# Designing a minibinder for a Holdemanella tetraphosphatase

A protein surface that mixes aromatic rings and aliphatic side chains with charged groups poses a double problem. A binder has to shield the nonpolar parts from water without crowding them, while leaving the charges either solvated or paired. The mostly helical site considered here, on the bis(5'-nucleosyl)-tetraphosphatase (symmetrical) of Holdemanella, is such a surface.

The target sequence is: MELFAKRVLRYIYRNRLYVKDFVASRLTEKRYKHSLSVAKLCEEFALNNGYDMHIAYYIGLFHDIAKYMPKDEMVKWMNSICPENMEYPVAVWHGFVGAAVTKDIFLIDDPIVYNAIYHHVLGTSQDPYAMMVFCADKLDPLRGYDSSKLIEICNKDIKKGFDLVVQQNREYLKRG

The starting binder, 63 residues with three helices, is: SILFRLLKFLIAISSSQNSAAAKKRFKNKIKDIVKFAAKNNTDSEDKLTEEELKKIMKKIEKI

The two are predicted to dock like this:
Amino acid sequence: MELFAKRVLRYIYRNRLYVKDFVASRLTEKRYKHSLSVAKLCEEFALNNGYDMHIAYYIGLFHDIAKYMPKDEMVKWMNSICPENMEYPVAVWHGFVGAAVTKDIFLIDDPIVYNAIYHHVLGTSQDPYAMMVFCADKLDPLRGYDSSKLIEICNKDIKKGFDLVVQQNREYLKRG
Amino acid sequence: SILFRLLKFLIAISSSQNSAAAKKRFKNKIKDIVKFAAKNNTDSEDKLTEEELKKIMKKIEKI
């Protein structure tokens, strides 16, 4: 029974069945298009850096899954997962909660997926998949910026691209 | 278990469908995938019996 269930799960996973409709049901159309764009960038970064393109796609697709969660439900999740992080602005919480929601419902329970989504808002993980989604989220072409130079760098060397995006993000925040 | 994670995921997808017709189409697609996987199983140690396949199909119908 379990090996058979694993084969069915793998088929759904490899063929990306049903996941886009599920994610779209939790988001606005604009946010879903962003999530799909981030998923495609993560897939591209993983492929070009020699990592698993399927895991990276799913990380990107799910990264904002908790973005529009009602605050009362969000507080319940935060109290269960990481109450110490409630000191961060509420706008940051969807990363922590999105990781937990994804762990709860997604086809596989992989620490790589959890870690990448958990850390994607603040860019606080050195795991390559966490770097990919942080960069893809910041560099998404749908944001209206020309990020083609940094995307090219991330495709050649995700660690180098990540360090540059972190530096750019820190400089942006200091100006504000 | 892997079976539990699969069923939990399928329940989440079913709950996101907009209509009874959409849920029925989803369930039929999953039944077809399970039948295909059962028919093309090359691992003799984990072949499903007809009764085990019927049991899985009943669980899918409840989604």
């Amino acid at each position: 029974m379990e090996l058979f269930a694993k084969r069915v799960l793998r088929y759904i996973y490899r063929n990306r069945l049903y996941v886009k409709d599920f994610v779209a049901s939790r988001l606005t159309e604009k946010r879903y298009k962003h999530s799909l764009s981030v998923a495609k960038l993560c897939e591209e970064f993983a492929l070009n850096n020699g990592y698993d393109m399927h895991i990276a796609y799913y990380i990107g697709l799910f990264h904002d899954i908790a973005k529009y969660m009602p605050k009362d439900e969000m507080v319940k999740w935060m109290n269960s997962i990481c109450p110490e992080n409630m000191e961060y602005p509420v706008a940051v919480w969807h990363g922590f909660v999105g990781a937990a929601v994804t762990k709860d419902i997604f086809l596989i329970d992989d620490p790589i997926v959890y870690n990448a989504i958990y850390h994607h808002v603040l860019g606080t993980s050195q795991d390559p998949y966490a770097m990919m989604v942080f960069c893809a989220d910041k560099l998404d072409p749908l944001r209206g910026y020309d990020s083609s130079k940094l995307i090219e760098i991330c495709n050649k060397d995700i660690k180098k691209g990540f360090d540059l995006v972190v530096q750019q993000n820190r400089e942006y925040l200091k100006r504000g | 278990s892997i079976l539990f994670r699969l069923l939990k995921f399928l329940i989440a997808i079913s709950s996101s469908q907009n209509s009874a017709a959409a849920k029925k189409r989803f369930k039929n697609k999953i039944k077809d995938i399970v039948k295909f996987a059962a028919k093309n199983n090359t691992d003799s140690e984990d072949k499903l019996t007809e009764e085990e396949l019927k049991k899985i199909m009943k669980k899918i119908e409840k989604i």

Every structure and binding effect described here is a computational prediction, not a measurement. Each trial makes one or more replacements in the incumbent, the best binder so far, and is judged against it.

1. What does L48I do to binding? It is predicted to enhance it, and the variant becomes the incumbent. Leucine in this binder loop lies against target M1 and F4, whereas isoleucine keeps only F4. Binder N41 also stops resting against target R7. Branching nearer the backbone may suit the loop, but the contacts alone do not explain the gain.

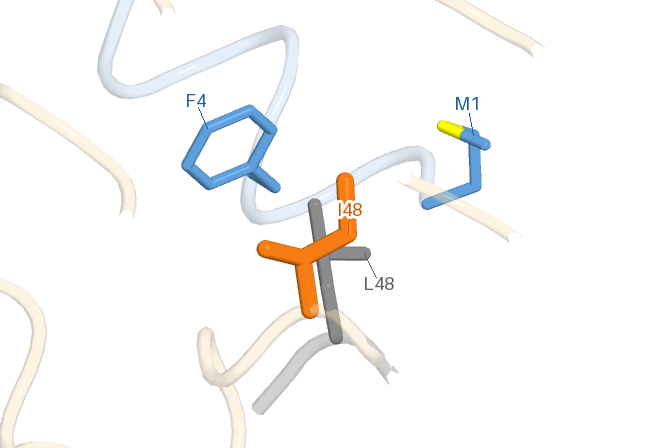
L48I beside target M1 and F4, with the old side chain in gray, the new one in orange and target residues in blue. The close-ups each come from a single predicted structure, whose polar contacts are dashed; the text goes by what most predictions agree on, which may be fewer bonds.

2. Would R5K disrupt binding to the target? No, predicted binding looks about the same, and the incumbent stays. The arginine, on binder helix 1, hydrogen-bonds to the backbone of target K103 and F106 and touches target L107 and I108. Lysine keeps the L107 contact and forms a salt bridge with target D104, so one polar attachment may be compensating for another.

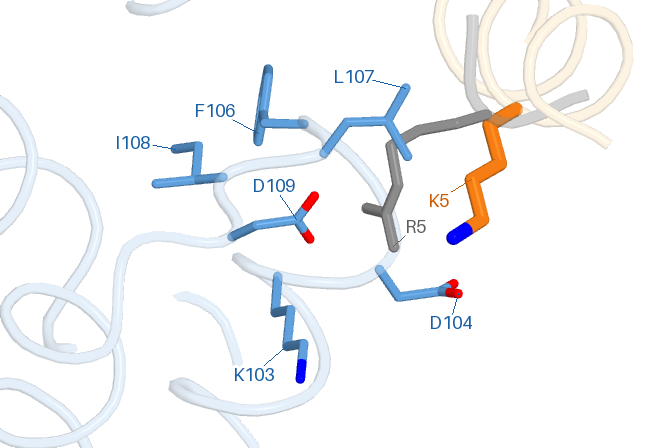
R5K with target K103, D104, F106, L107 and I108.

3. How would binding shift if the binder took on I13A + I33L + S44E? It is predicted to strengthen, and all three replacements are carried forward. On helix 1, the smaller A13 gives up target Y18, keeps F22 and meets D21, while binder F9 gains contact with target I12 and Y18. On helix 2, L33 retains target Y11 and Y18 and adds I12 and L17. Binder loop position 44 has no lasting contact before or after. A closer nonpolar fit is a plausible cause, though no single replacement can be credited.

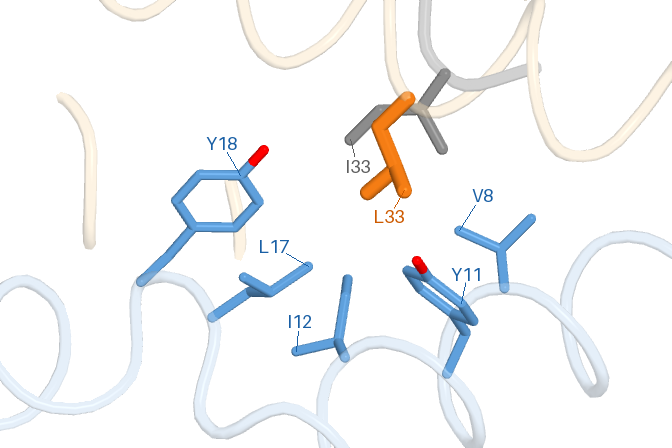
I33L among target V8, Y11, I12, L17 and Y18.

4. In which direction does R5Y + L6P move affinity? Steeply downward, by prediction, so the incumbent is kept. Binder R5 now forms a salt bridge with target D104, and binder L6 sits against target A5, V8 and L9. The variant cannot be placed reliably. Tyrosine removes the charge, and proline lacks the backbone NH that a helix uses for hydrogen bonding, so either could be responsible.

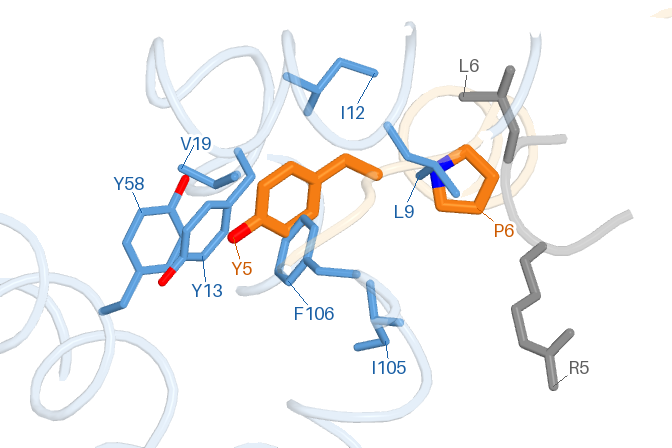
R5Y + L6P laid onto the earlier design's pose, with target L9, I12, I105 and F106.

5. How does I2Y + R5H + L33F alter the way the binder recognises the target? Modelled recognition worsens greatly, and the variant is dropped. In the incumbent, I2 fits against target E2, A5, K6 and L107, R5 pairs with target D104, and L33 lies among target Y11, I12, L17 and Y18. No trustworthy arrangement emerges for the variant. Rigid rings may fit poorly where these non-aromatic chains sit, but their effects cannot be separated.

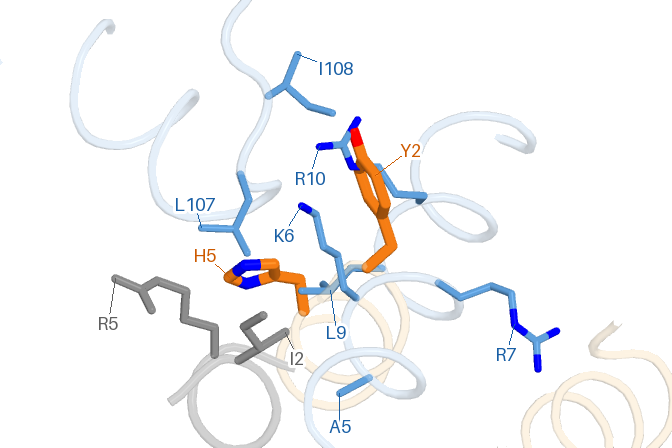
I2Y + R5H superimposed on the earlier design's pose, near target A5, K6, L9 and L107.

6. What does S15G + F26M + A38L do to binding? It is predicted to impair it severely, and the incumbent stands. Binder S15 only grazes target S25, while on helix 2, F26 meets target Y18 and A38 meets target F4. The new contacts are too uncertain to describe. Glycine may loosen helix 1, methionine gives up a contact between aromatic rings, and leucine may overfill the alanine's space.

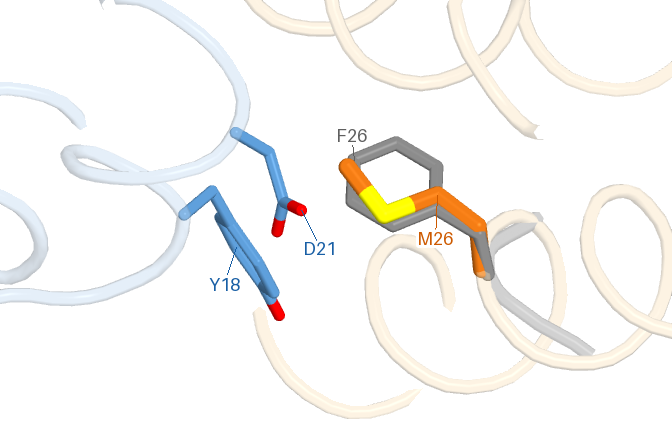
F26M laid onto the earlier design's pose, beside target Y18 and D21.

7. Would A37L + N40E disrupt binding? No, it is expected to enhance binding, and both replacements join the incumbent. Alanine 37, on binder helix 2, touches target F4 and makes a backbone hydrogen bond to target R7. Leucine keeps both and extends to target V8 and Y11, although binder L33 loses target I12. Binder loop residue 40 merely brushes R7 in either form. The extra nonpolar coverage by leucine is the likelier explanation, but it is not tested alone.

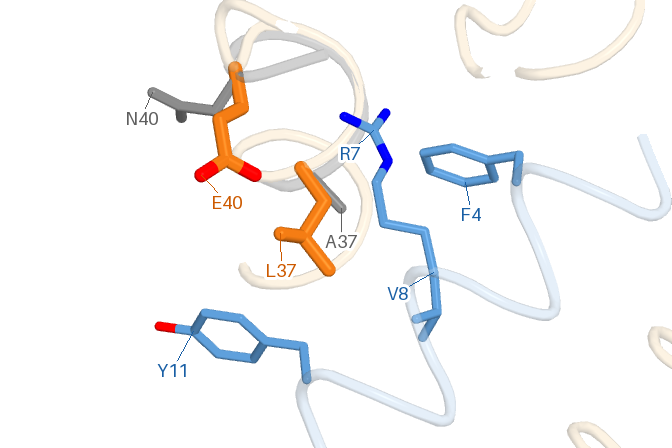
A37L + N40E with target F4, R7, V8 and Y11.

8. How would binding shift with I2W + A38I + E40W? It is predicted to weaken sharply, so nothing is carried forward. Binder I2 lies between the target's first helix and its L107, A38 faces target F4, and E40 hardly reaches target R7. All three grow larger, and the variant has no dependable position on the target. Crowding at binder position 2 or 38 is a reasonable guess.

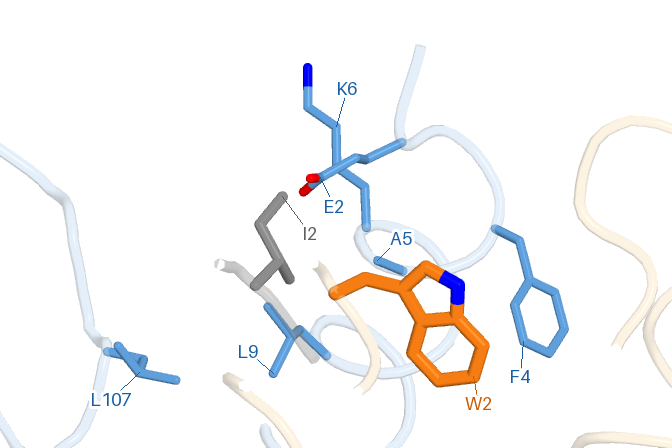
I2W among target E2, A5, K6, L9 and L107.

9. Which way does L3T + A12G move affinity? Predicted affinity falls a long way, and the incumbent remains. Binder L3 covers target M1 and A5 and makes a backbone hydrogen bond to target E2, whereas threonine only skims A5. Farther along helix 1, glycine loses the alanine's contact with target F22, and binder S16 loses its hydrogen bond to the backbone of target S25. Both replacements shed nonpolar surface and favor a helix less, which may loosen helix 1 at each end.

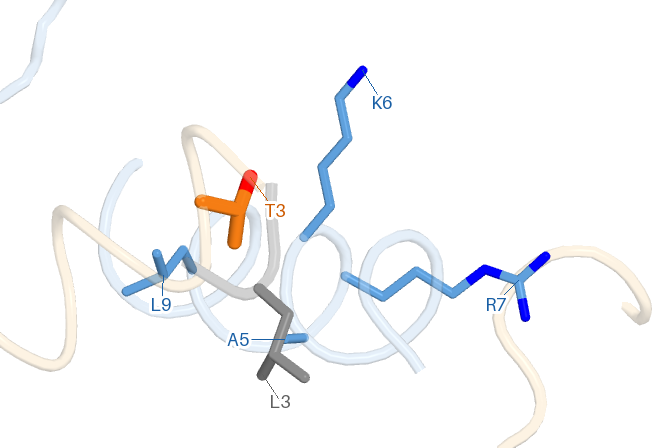
L3T with the old binder laid onto the new pose, near target A5, K6, R7 and L9.

10. How does L37I + E45Y alter recognition of the target? Computed recognition becomes far worse, and the pair is discarded. Binder I37 still touches target F4, V8 and Y11, but leans on R7 without the backbone hydrogen bond. In the binder loop, Y45 loses the glutamate's faint contact with target L3. Binder A13 and S16 also lose interactions with target D21. Isoleucine's branching may shift helix 2, though the tyrosine could share the blame.

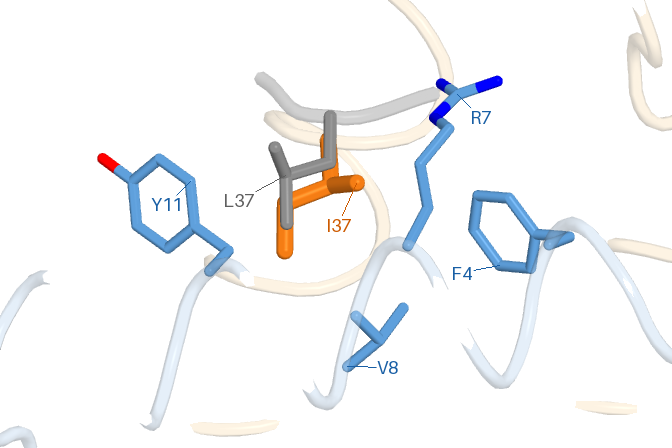
L37I beside target F4, R7, V8 and Y11.

11. What is the effect of I2P + K8G on binding? Predicted binding is badly impaired, leaving the incumbent in place. Binder I2 supplies a backbone hydrogen bond to target E2 as well as its side-chain contacts, while binder K8 scarcely meets target R26. The variant's placement is unresolved. Proline cannot donate a backbone hydrogen bond and glycine makes a helix more flexible, so both could unsettle helix 1.

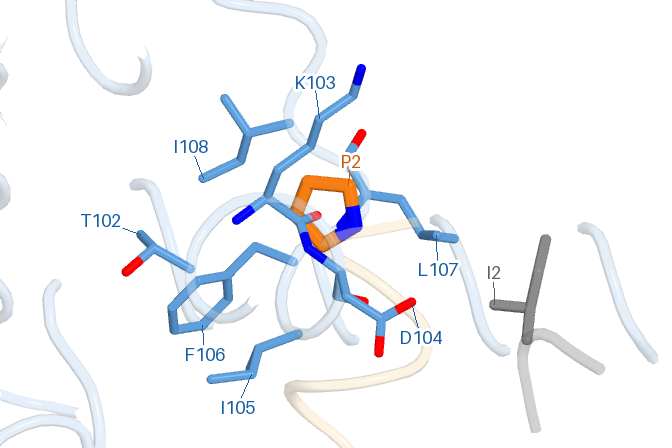
I2P overlaid on the earlier design's pose, with target residues T102 to I108.

12. Would S16A + L33E disrupt binding? Yes, modelled binding is weaker, and neither replacement is kept. Binder S16 hydrogen-bonds to the backbone of target D21 and S25; alanine, lacking the hydroxyl, simply rests against target D21 and F22. Binder E33 keeps the leucine's contact with target Y11 and adds a hydrogen bond to it, but loses target L17. That new bond probably cannot repay the lost ones plus the cost of bringing a charge onto a nonpolar patch.

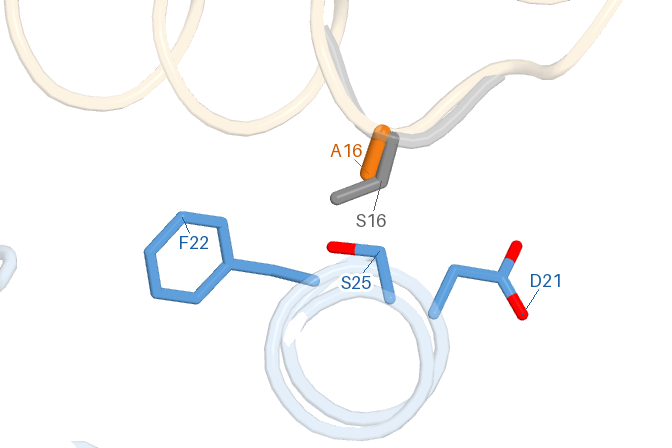
S16A with the old binder laid onto the new pose, beside target D21, F22 and S25.

13. How would binding change if the binder took on S1Y + F9W? It is expected to weaken greatly, so the incumbent holds. Binder S1 has only a glancing contact with target E2, but F9 on helix 1 is surrounded by target I12, Y18, V19, F22, I105 and F106. No reliable complex is obtained for the variant. Tryptophan may be too large for this hydrophobic pocket, although an effect of the tyrosine cannot be excluded.

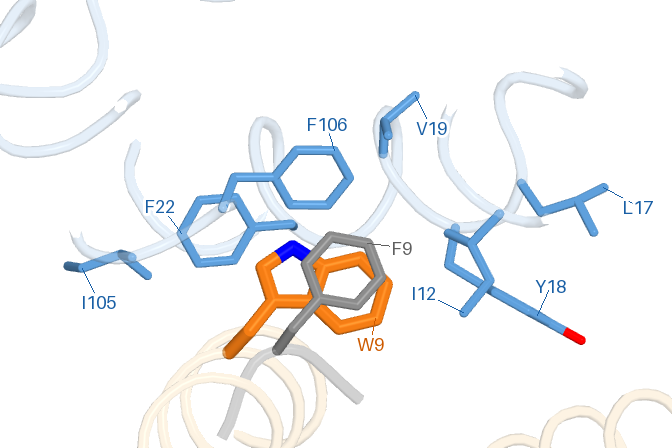
F9W among target I12, Y18, V19, F22, I105 and F106.

14. In which direction does A12L + F26S shift affinity? Far downward in the prediction, and the variant is set aside. Binder A12 presents a methyl group to target F22, and binder F26 lies against target Y18. Where the new side chains would sit is unclear. Leucine may hold helix 1 away from the surface, while serine is probably too small and polar to stand in for a ring.

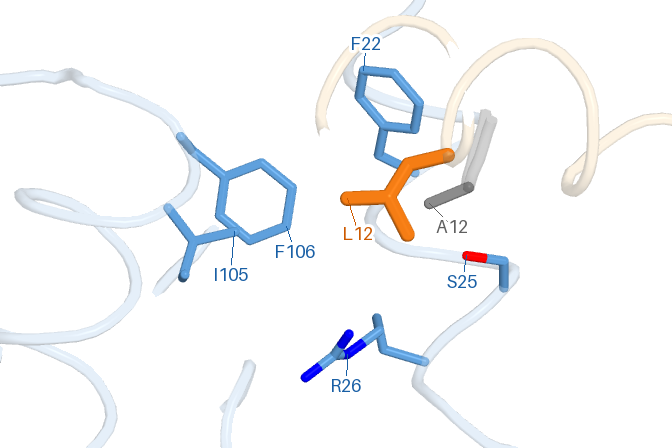
A12L near target F22, S25, R26, I105 and F106.

15. How does R5K alter recognition when made in the present incumbent? Predicted recognition worsens, and arginine stays. Binder R5 here has both a salt bridge with target D104 and a hydrogen bond to its backbone. Lysine retains only the contact with target L107, although binder K8 picks up a salt bridge to D104. In trial 2 the same replacement gains a salt bridge at position 5, whereas here it loses one, which may explain the different outcomes.

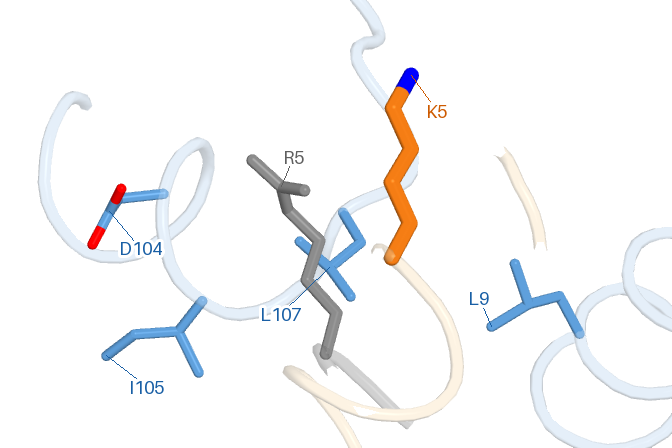
R5K with target L9, D104, I105 and L107.

16. What does L6R + I30L + I48L do to binding? It greatly impairs computed binding, and the incumbent is unchanged. Binder L6 covers target A5, V8 and L9, I30 touches target Y18, and I48 touches target F4. The variant yields no credible binding geometry. Placing a charged arginine against that aliphatic patch is probably costly, but I48L also reverses the gain of trial 1, and the part played by I30L is unknown.

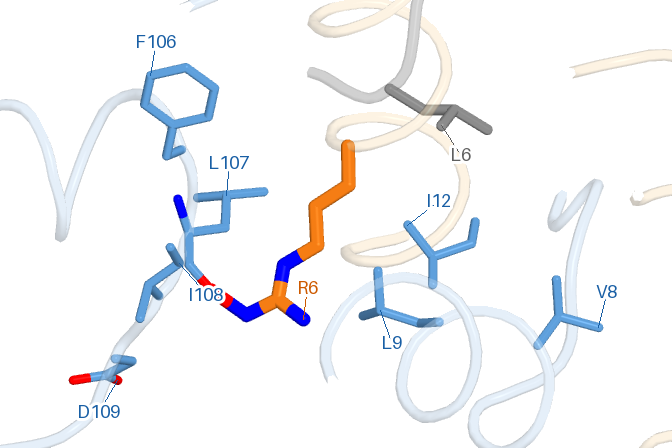
L6R among target V8, L9, I12, F106 and L107.

17. Would I2F disrupt binding to the target? Yes, severely according to the prediction, so isoleucine is retained. At the start of helix 1 it nestles against target E2, A5, K6 and L107, whereas the phenylalanine variant cannot be positioned with confidence. Because this replacement comes alone, it suggests that shape matters here as well as hydrophobicity. That reading also fits the tyrosine and tryptophan variants in trials 5 and 8.

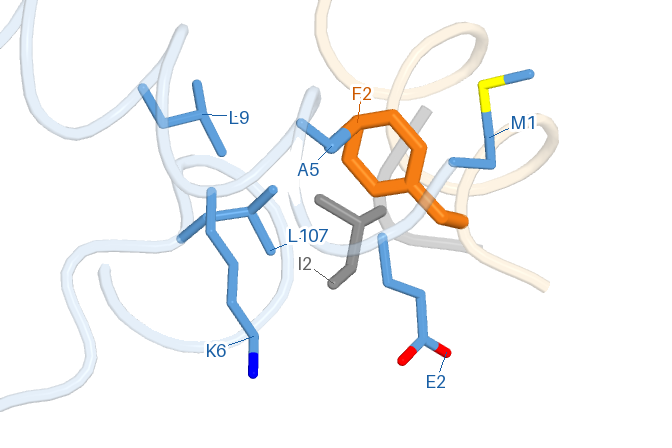
I2F beside target E2, A5, K6, L9 and L107.

18. How would binding shift with I48M? It is predicted to weaken, and the incumbent is kept. Both side chains reach target F4 from the binder loop, and the only contact lost is between binder I2 and target E2, so the contacts explain little. Since isoleucine outperforms both leucine and methionine, its more restricted shape may help steady the loop.

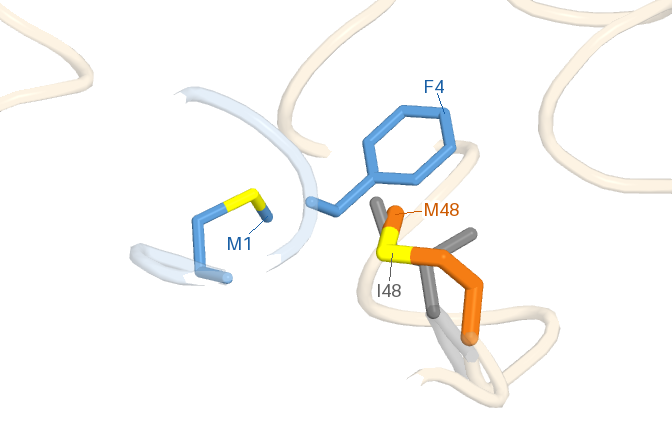
I48M with target M1 and F4.

19. Which way does L37G + E40I move affinity? Sharply downward, as modelled, and the pair is rejected. Glycine removes the side chain with which binder L37 spans target F4, V8 and Y11, and it may destabilise helix 2. Binder E40 makes only marginal contact with target R7. The variant has no well-defined placement, and glycine is the stronger suspect without being isolated.

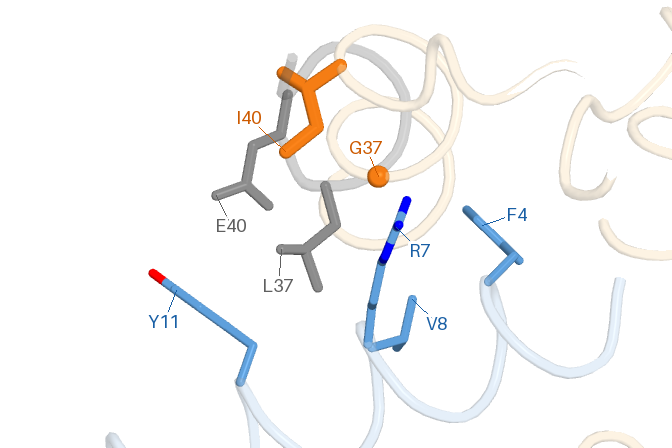
L37G + E40I beside target F4, R7, V8 and Y11.

The best design overall is the incumbent from trial 7, which carries I13A + I33L + A37L + N40E + S44E + L48I and is predicted to bind far better than the starting binder.

Its sequence is: SILFRLLKFLIAASSSQNSAAAKKRFKNKIKDLVKFLAKENTDEEDKITEEELKKIMKKIEKI

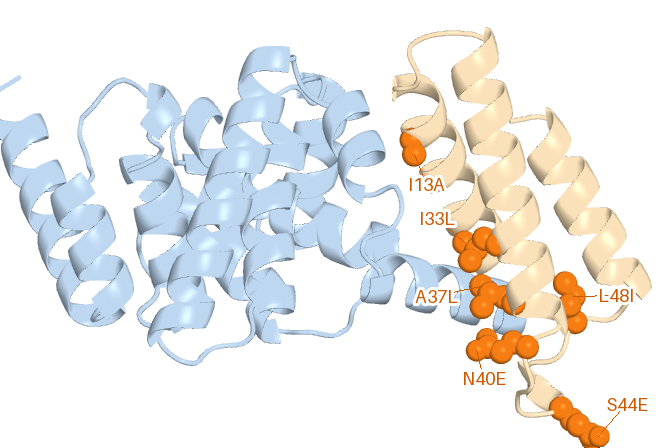
The whole final complex, with the target in pale blue, the binder in pale orange and side chains that differ from the start as orange spheres.

The predictions favor a binder that covers this site with closely fitted nonpolar side chains. On helix 1, that means isoleucine at 2, leucines at 3 and 6 against the target's first helix, phenylalanine at 9 in the hydrophobic pocket, and alanines at 12 and 13 opposite target F22. On helix 2, the favored design sets F26 and I30 against target Y18, and leucines at 33 and 37 around target Y11. Binder V34, L37, A38, I48 and I56 gather around target F4.

Polar contacts border this core in the modelled complex: binder R5 pairs with target D104, and the hydroxyl of binder S16 reaches the backbone of target D21 and S25. The glutamates at binder positions 40 and 44 make little or no contact, and their value is unproven.

The clearest preferences, from single replacements, are isoleucine over phenylalanine at 2, isoleucine over leucine or methionine at 48, and arginine over lysine at 5 in the final setting. More tentatively, the combined replacements argue against glycine or proline in the contacting helices, charge at 6 or 33, extra bulk at 9, 12 or 38, isoleucine at 37, and small polar residues at 3 or 26.